# Side-chain recognition between a minibinder and a DUF2267 protein

The target was a DUF2267 domain-containing protein from Actinomycetota.

Target sequence: MSSEPVPEHEPSVPLHIDQLLEQRSVAAGVEALARRNAHHLADMDDAEREDARVLWSEMVAEILGSVRDVLGGRVVKDGPGRAVIILSDHPQEPGEVQAEAIFSPQIEEVPGPDGENQVVATFAQVLGMQVADLLPQLAEQMAADVDDEDDGSIGPSV

Starting minibinder: RLVVPFFLGSEEEWKRAKKKKTPDGKLEVIIDADPGKEDGWYFHFVFPLLEDEDENVDVRTLIMRALRSGYLSFTLYTKEAARRRAR

Folding the sequences together gives this model.
């Protein structure tokens, strides 16, 4: 019989997404530490290596949490409006791009004049959203010089 | 502060979006960024679902929830790459 009330305000980032991103970043940090300490690891037995990796995982996770707080990886209620867009080559699929858009402070939705909801955000955040929306068109322009290049200038095709 | 219409596609594109639940309780949403083009691009989102949500949840709601949380992520890939994977 549990129903979930709509919260009056939501947490800044869903907990499960934060855990996933943190785990991948922690693994990368631990591998960097292992490379840097390869000569010390060579003198350790397997139990000592595992202990080191556990300790490094804890340290990296703490550092990354602090860095993400500074970079606005969590939504804050106050502060200057920011939009950060990170573009990364996909780790497994050549030619694919992962995009991450981070907005702070919280973006809001309000009812529009005809019942359609509208977005309330700062100017920088709106520009960031527009950049994210245009990424496929920009990628197409960069890749396609044969398609409708003469008609498809810089503007969006839709 | 500005008040703007919602974006990242249109209602028609969201209604036509391909949706698939993952085994771990998330929803993949694939939006055609270049309708009518064979060599265009897709947006590929992976959204967490609430316990009482299924694939019928409105895509606008999912995108807005991500924007309100301050974090939106997606993958861009070509329709050619998608056809290659569908084999």
């Amino acid at each position: 019989m549990s129903s979930e009330p709509v919260p009056e305000h939501e947490p800044s980032v869903p907990l499960h997404i934060d855990q996933l991103l943190e785990q991948r970043s922690v693994a990368a940090g631990v591998e960097a530490l292992a490379r840097r300490n390869a000569h010390h690891l060579a003198d350790m037995d397997d139990a000592e290596r595992e202990d080191a990796r556990v300790l490094w995982s804890e340290m990296v996770a703490e550092i990354l949490g602090s860095v993400r707080d500074v970079l606005g990886g969590r939504v804050v209620k106050d502060g200057p409006g920011r939009a950060v867009i990170i573009l990364s080559d996909h780790p497994q699929e050549p030619g694919e791009v992962q995009a991450e858009a981070i907005f702070s402070p919280q973006i809001e939705e309000v009812p529009g004049p005809d019942g359609e909801n509208q977005v309330v955000a700062t100017f920088a955040q709106v520009l960031g959203m527009q950049v994210a929306d245009l990424l496929p068109q920009l990628a197409e322009q960069m890749a396609a010089d044969v398609d409708d290049e003469d008609d498809g200038s810089i503007g969006p095709s839709v | 502060r500005l008040v703007v219409p919602f974006f990242l596609g249109s209602e028609e594109e969201w209604k036509r979006a391909k949706k698939k639940k993952t085994p771990d309780g998330k929803l993949e949403v694939i939006i055609d960024a270049d309708p009518g083009k064979e060599d265009g691009w897709y947006f590929h989102f992976v959204f967490p679902l609430l316990e009482d949500e299924d694939e019928n949840v409105d895509v606008r709601t999912l995108i807005m929830r991500a924007l309100r949380s301050g974090y939106l992520s997606f993958t861009l890939y070509t329709k050619e790459a998608a056809r290659r994977r569908a084999r």

All structures and binding outcomes described here were predicted by computation, and none was measured in an assay.

## The loop after the first strand

The first mutant changed binder phenylalanine 7 to proline and brought a large predicted gain, making it the incumbent. Phe7 had rested against target Met129 and Asp133, whereas proline kept Met129 and reached Val119. Elsewhere, binder Arg60 exchanged its packing against target Asn117 for a salt bridge to Glu116, and binder Thr78 gained a backbone hydrogen bond to target Gly95. Proline may have stiffened the loop in a shape suited to the hydrophobic surface between the target's strand and helix.

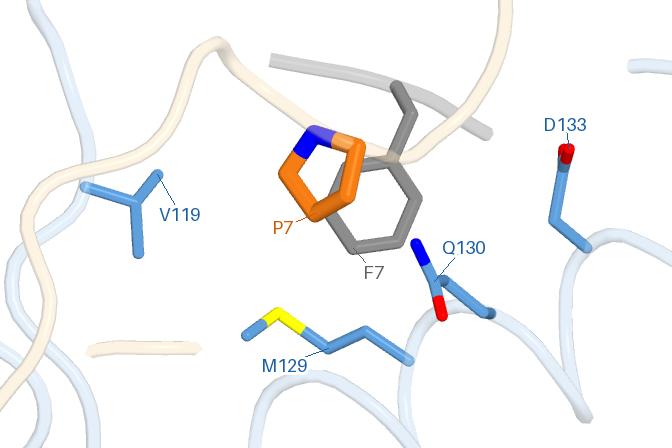
Phenylalanine 7 (gray) to proline (orange), with target Val119, Met129, Gln130 and Asp133 in blue. These views use one predicted model apiece and draw its polar contacts as dashes; a bond that most other predictions lack is treated as absent in the text.

## The pairing strands and their surroundings

Substituting both glutamate 13 to methionine and arginine 85 to serine caused a predicted loss. Neither residue at position 13, in the binder's first helix, engaged the target steadily. In its third helix, serine gave up Arg85's salt bridge to target Glu93, a plausible cost, although the substitutions were not tested separately.

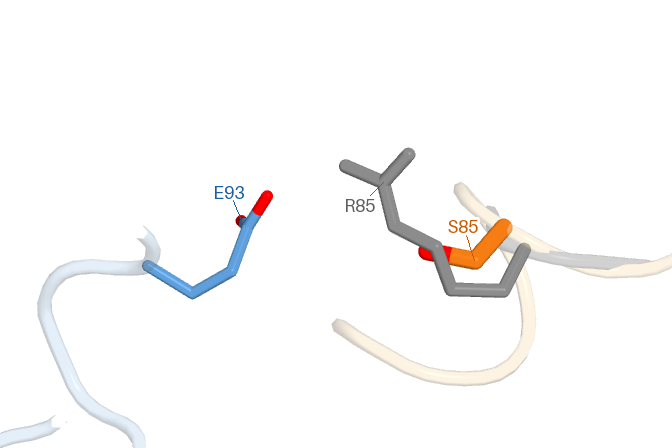
Arginine 85 to serine, with target Glu93.

With phenylalanine 74 to serine, the modelled interface deteriorated. This position in the binder's fifth strand kept its backbone hydrogen bond to target Ala99 but lost its packing against Ala99, Ala132 and Leu135, and the binder shifted. A small polar side chain probably left that hydrophobic patch unfilled.

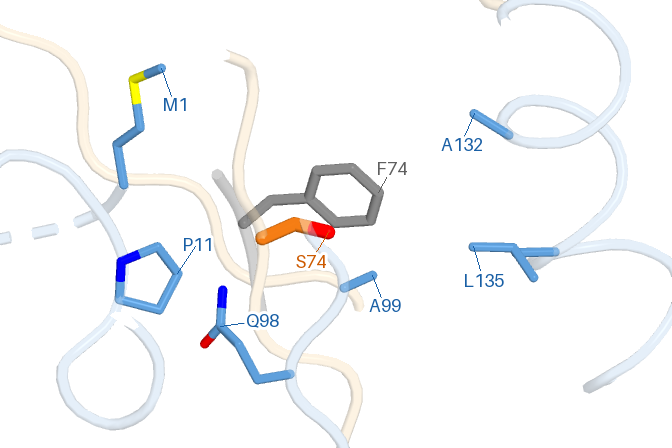
Phenylalanine 74 to serine, with target residues including Ala99, Ala132 and Leu135.

On the same strand, leucine 76 to tyrosine greatly underperformed the incumbent in silico. Backbone pairing with target Val97 survived, but the side chain left Leu135 and Pro136 on the target's helix and lay against Val97. The aromatic ring was probably too large for the space leucine had occupied.

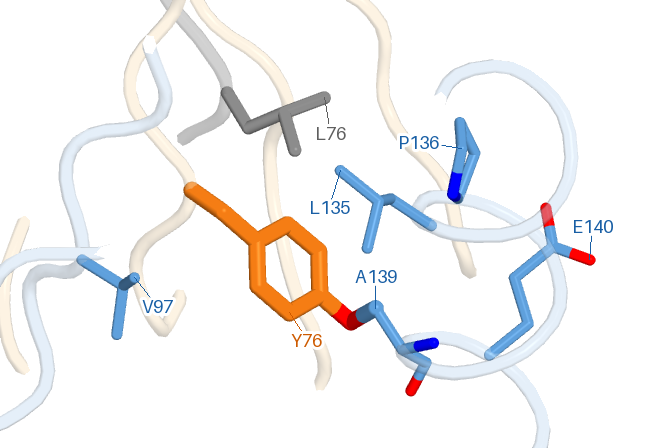
Leucine 76 to tyrosine, with target Val97, Leu135, Pro136, Ala139 and Glu140.

A mutant combining leucine 2 to arginine with tryptophan 41 to phenylalanine was predicted to bind about as well as the incumbent, which stayed. In the first strand, arginine preserved the backbone bond to target Ala121 and the contact with Phe123, perhaps through its aliphatic stem. In the fourth strand, the smaller ring still met target Ala139 and Glu140, though no longer Pro136.

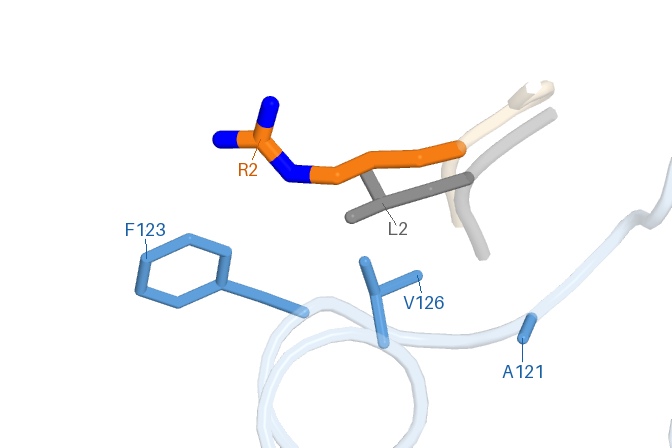
Leucine 2 to arginine, with target Ala121, Phe123 and Val126.

Threonine 78 to serine improved the modelled interface and was carried forward. Threonine, in the fifth strand, had made a backbone hydrogen bond to target Gly95, while serine had no lasting contact. Binder Tyr71 also parted from target Leu15. These contacts did not explain the gain.

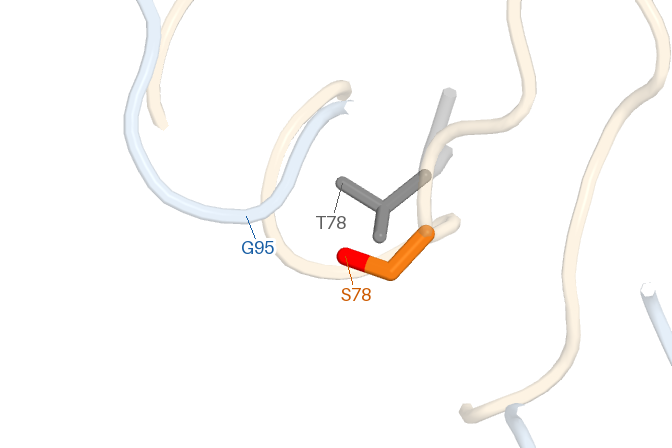
Threonine 78 to serine, with target Gly95.

Phenylalanine 6 to leucine, together with leucine 76 to isoleucine, outperformed the incumbent in silico and replaced it. Binder Leu6 settled against target Val119, which phenylalanine had only grazed, while its loop neighbour Pro7 lost that contact. Binder Ile76 kept its backbone pairing and its contacts with target Leu135 and Pro136, and added packing against Val97. Both side chains may have fitted more closely, and β-branched residues suit strands, but the credit could not be assigned to either alone.

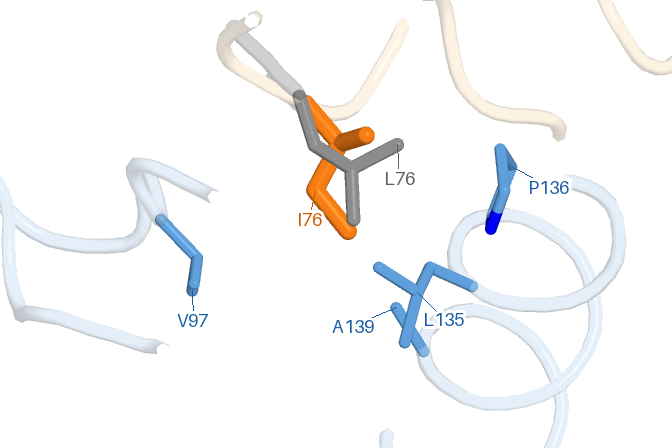
Leucine 76 to isoleucine, with target Val97, Leu135, Pro136 and Ala139.

## The binder's loops and second helix

Leucine 50 to aspartate left predicted binding essentially unchanged and was not kept. The loop lost its contact with target Ser12, which suggested that this contact contributed little.

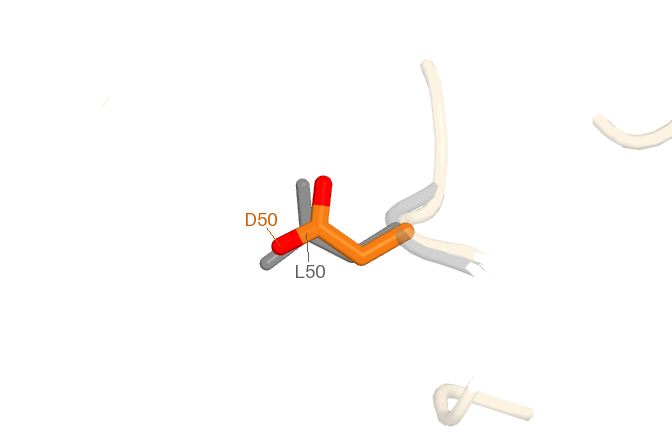
Leucine 50 to aspartate, with the old binder overlaid on the new pose and no target residue near enough to draw.

The pairing of arginine 68 to threonine with glycine 70 to isoleucine produced a large predicted loss. Binder Thr68, in the second helix, retained the backbone hydrogen bond to target Gln106 and added contacts with Ile107 and Glu108. In the following loop, Ile70 lost glycine's backbone bond to target Phe103 and met target Arg74 as the binder shifted. This turn may have needed glycine's small size or flexibility, though neither substitution was isolated.

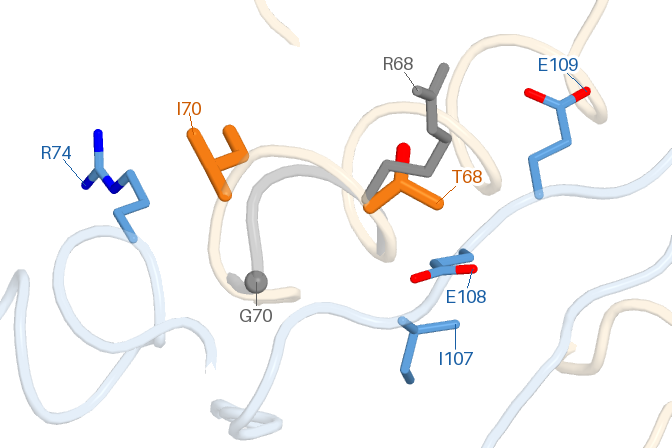
Arginine 68 to threonine and glycine 70 to isoleucine, with the old binder overlaid on the new pose beside target Arg74, Ile107, Glu108 and Glu109.

Alanine 33 to proline matched the incumbent in silico without displacing it. Both loop residues lay against target Pro136, which apparently accepted either small nonpolar partner.

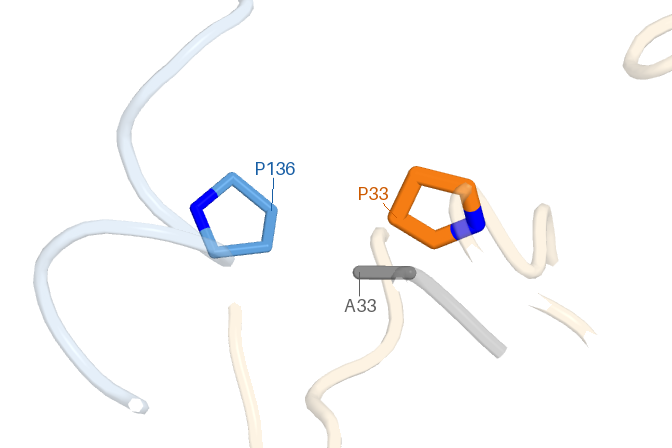
Alanine 33 to proline, with target Pro136.

The mutant bearing leucine 6 to phenylalanine and arginine 68 to proline was expected to be a far weaker binder. It could not be placed reliably on the target, so the fate of the contacts with target Val119 and Gln106 was unknown. Earlier designs had accommodated Phe6, which cast suspicion on proline, a residue that can distort a helix, but both substitutions may have contributed.

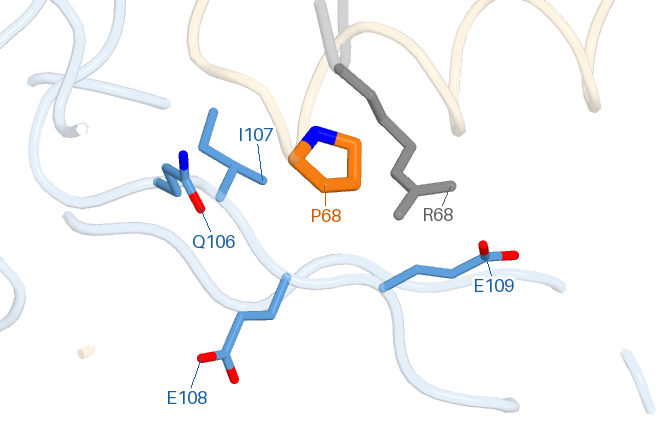
Arginine 68 to proline, with target Gln106, Ile107, Glu108 and Glu109.

When glycine 9 to tyrosine accompanied arginine 65 to phenylalanine, the modelled interface deteriorated. Binder Tyr9 kept the loop's backbone bond to target Asp133 and also leaned on that residue. Binder Phe65 reached from the second helix to target Leu21 and Arg24, where arginine had made no stable contact. However, binder Lys26 now approached target Arg35, and binder Glu51 approached target Glu31. Repulsion between these like charges may have outweighed the added packing.

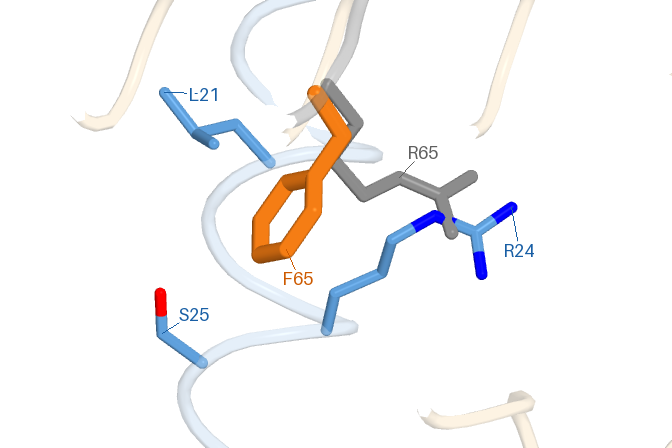
Arginine 65 to phenylalanine, with the old binder overlaid on the new pose beside target Leu21, Arg24 and Ser25.

## The fifth strand and the turn before it

Glycine 70 to phenylalanine, combined with isoleucine 76 to threonine, underperformed by a wide margin in silico. Binder Phe70 kept the backbone bond to target Phe103 and spread across target residues including Arg74, Phe103 and Pro105. Binder Thr76 also remained paired, but lost its packing against target Val97, Leu135 and Pro136. A polar side chain at that hydrophobic site was one likely cost, and crowding at the turn could have been another.

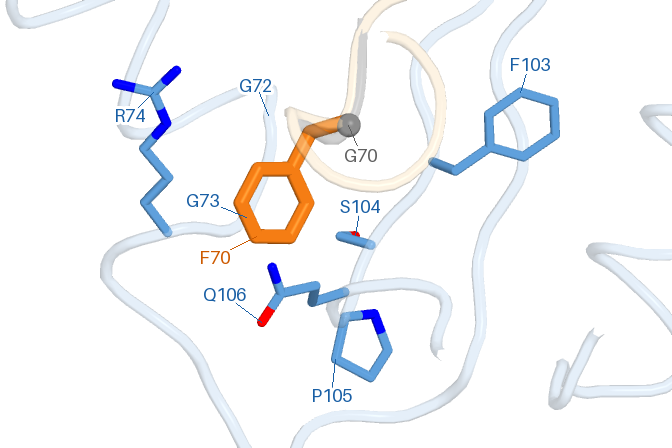
Glycine 70 to phenylalanine, with the old binder overlaid on the new pose beside target residues including Arg74, Phe103, Pro105 and Gln106.

Isoleucine 76 to tryptophan, made alone, gave a large predicted loss. The indole retained isoleucine's partners and also reached target Leu87, Ala99 and Ala139. Yet the binder moved, separating its Phe74 from target Leu135 and its Ala33 from target Pro136. As with tyrosine, the ring appeared too bulky, here gaining contacts at its neighbours' expense.

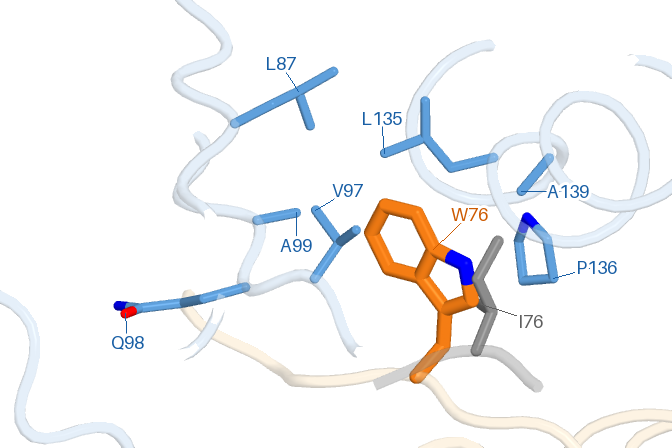
Isoleucine 76 to tryptophan, with target residues including Leu87, Val97, Leu135 and Pro136.

## The first strand and the acidic rim

Valine 3 to phenylalanine made no appreciable difference to predicted binding, and the incumbent stood. This first-strand side chain traded target Gln118 for Val110 and Val120, seemingly an even exchange despite the more hydrophobic partners.

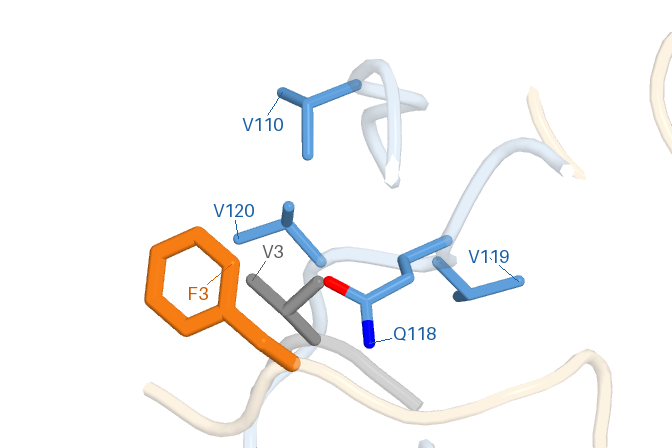
Valine 3 to phenylalanine, with target Val110, Gln118, Val119 and Val120.

Changing proline 5 to leucine was expected to yield a weaker binder. Proline had only brushed target Gln118, and leucine made similarly faint contact with Glu116 and Gln118. Binder Leu8 gained a backbone bond to target Asp133, but binder Arg60 lost its salt bridge to target Glu116. Proline's value may therefore have lain in shaping the loop.

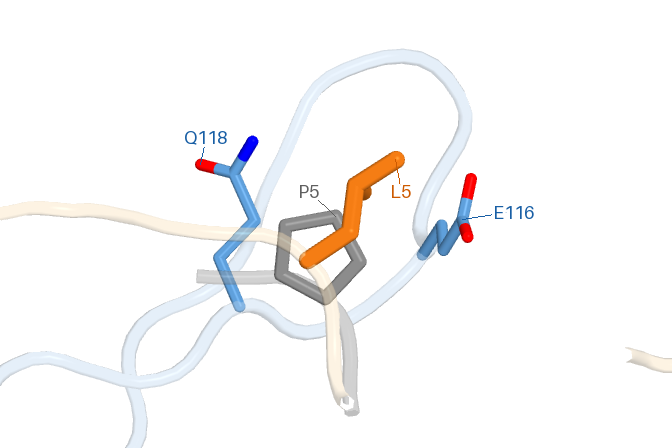
Proline 5 to leucine, with target Glu116 and Gln118.

Aspartate 39 to lysine was about neutral in silico and was not adopted. This loop position exchanged an unfavourable approach to target Glu140 for a salt bridge to Asp147. Meanwhile target Glu140 lost its salt bridge to binder Lys37, parted from the like-charged binder Asp34 and gained a hydrogen bond to binder Trp41. These changes may have roughly cancelled.

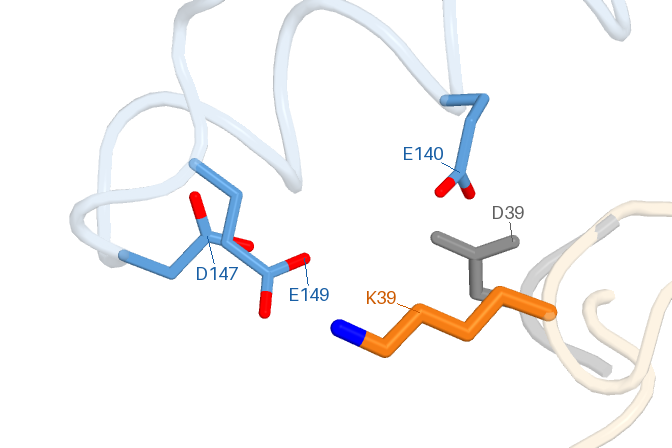
Aspartate 39 to lysine, with the old binder overlaid on the new pose beside target Glu140, Asp147 and Glu149.

## The interface as a whole

The best design carried phenylalanine 6 to leucine, phenylalanine 7 to proline, leucine 76 to isoleucine and threonine 78 to serine. It far outperformed the starting minibinder in silico, and its interface was modelled with confidence.

Final minibinder: RLVVPLPLGSEEEWKRAKKKKTPDGKLEVIIDADPGKEDGWYFHFVFPLLEDEDENVDVRTLIMRALRSGYLSFTIYSKEAARRRAR

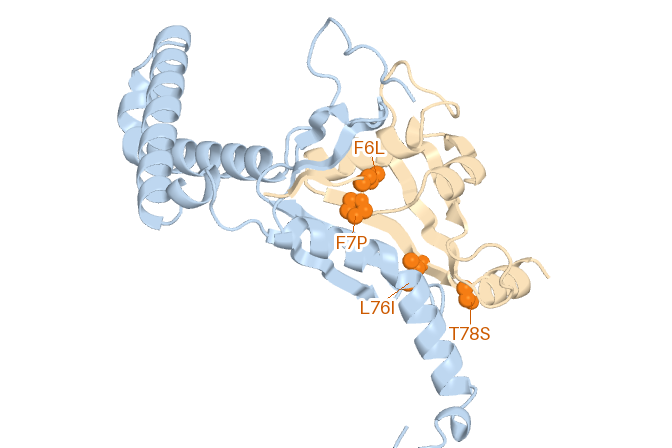
The final complex, with the target pale blue, the binder pale orange and the side chains that differ from the start as orange spheres.

The predictions favoured a binder that paired with the target's backbone in two places: binder Leu2 and Val4 with target Ala121 and Val119, and binder Gly70, Leu72, Phe74 and Ile76 with the target strand from Phe103 to Val97. Side chains then had to cover the adjacent hydrophobic surface. The preferred set was phenylalanine at 74 against target Ala132 and Leu135, a medium aliphatic residue at 76 against Leu135 and Pro136, and a Pro5–Leu6–Pro7 loop beside target Val119 and Met129. Serine was preferred at 78, and the best design kept binder Arg60 and Arg85 opposite target glutamates.

The predictions disfavoured serine at binder position 74, aromatic rings at 76 and leucine at 5. On the less certain evidence of double mutants, they also argued against bulk at 70, threonine at 76 and proline at 68. Positions 2, 3, 33, 39, 41 and 50 tolerated the substitutions tried, and extra contacts offered no predicted benefit when they came with a displaced binder or new like-charge encounters.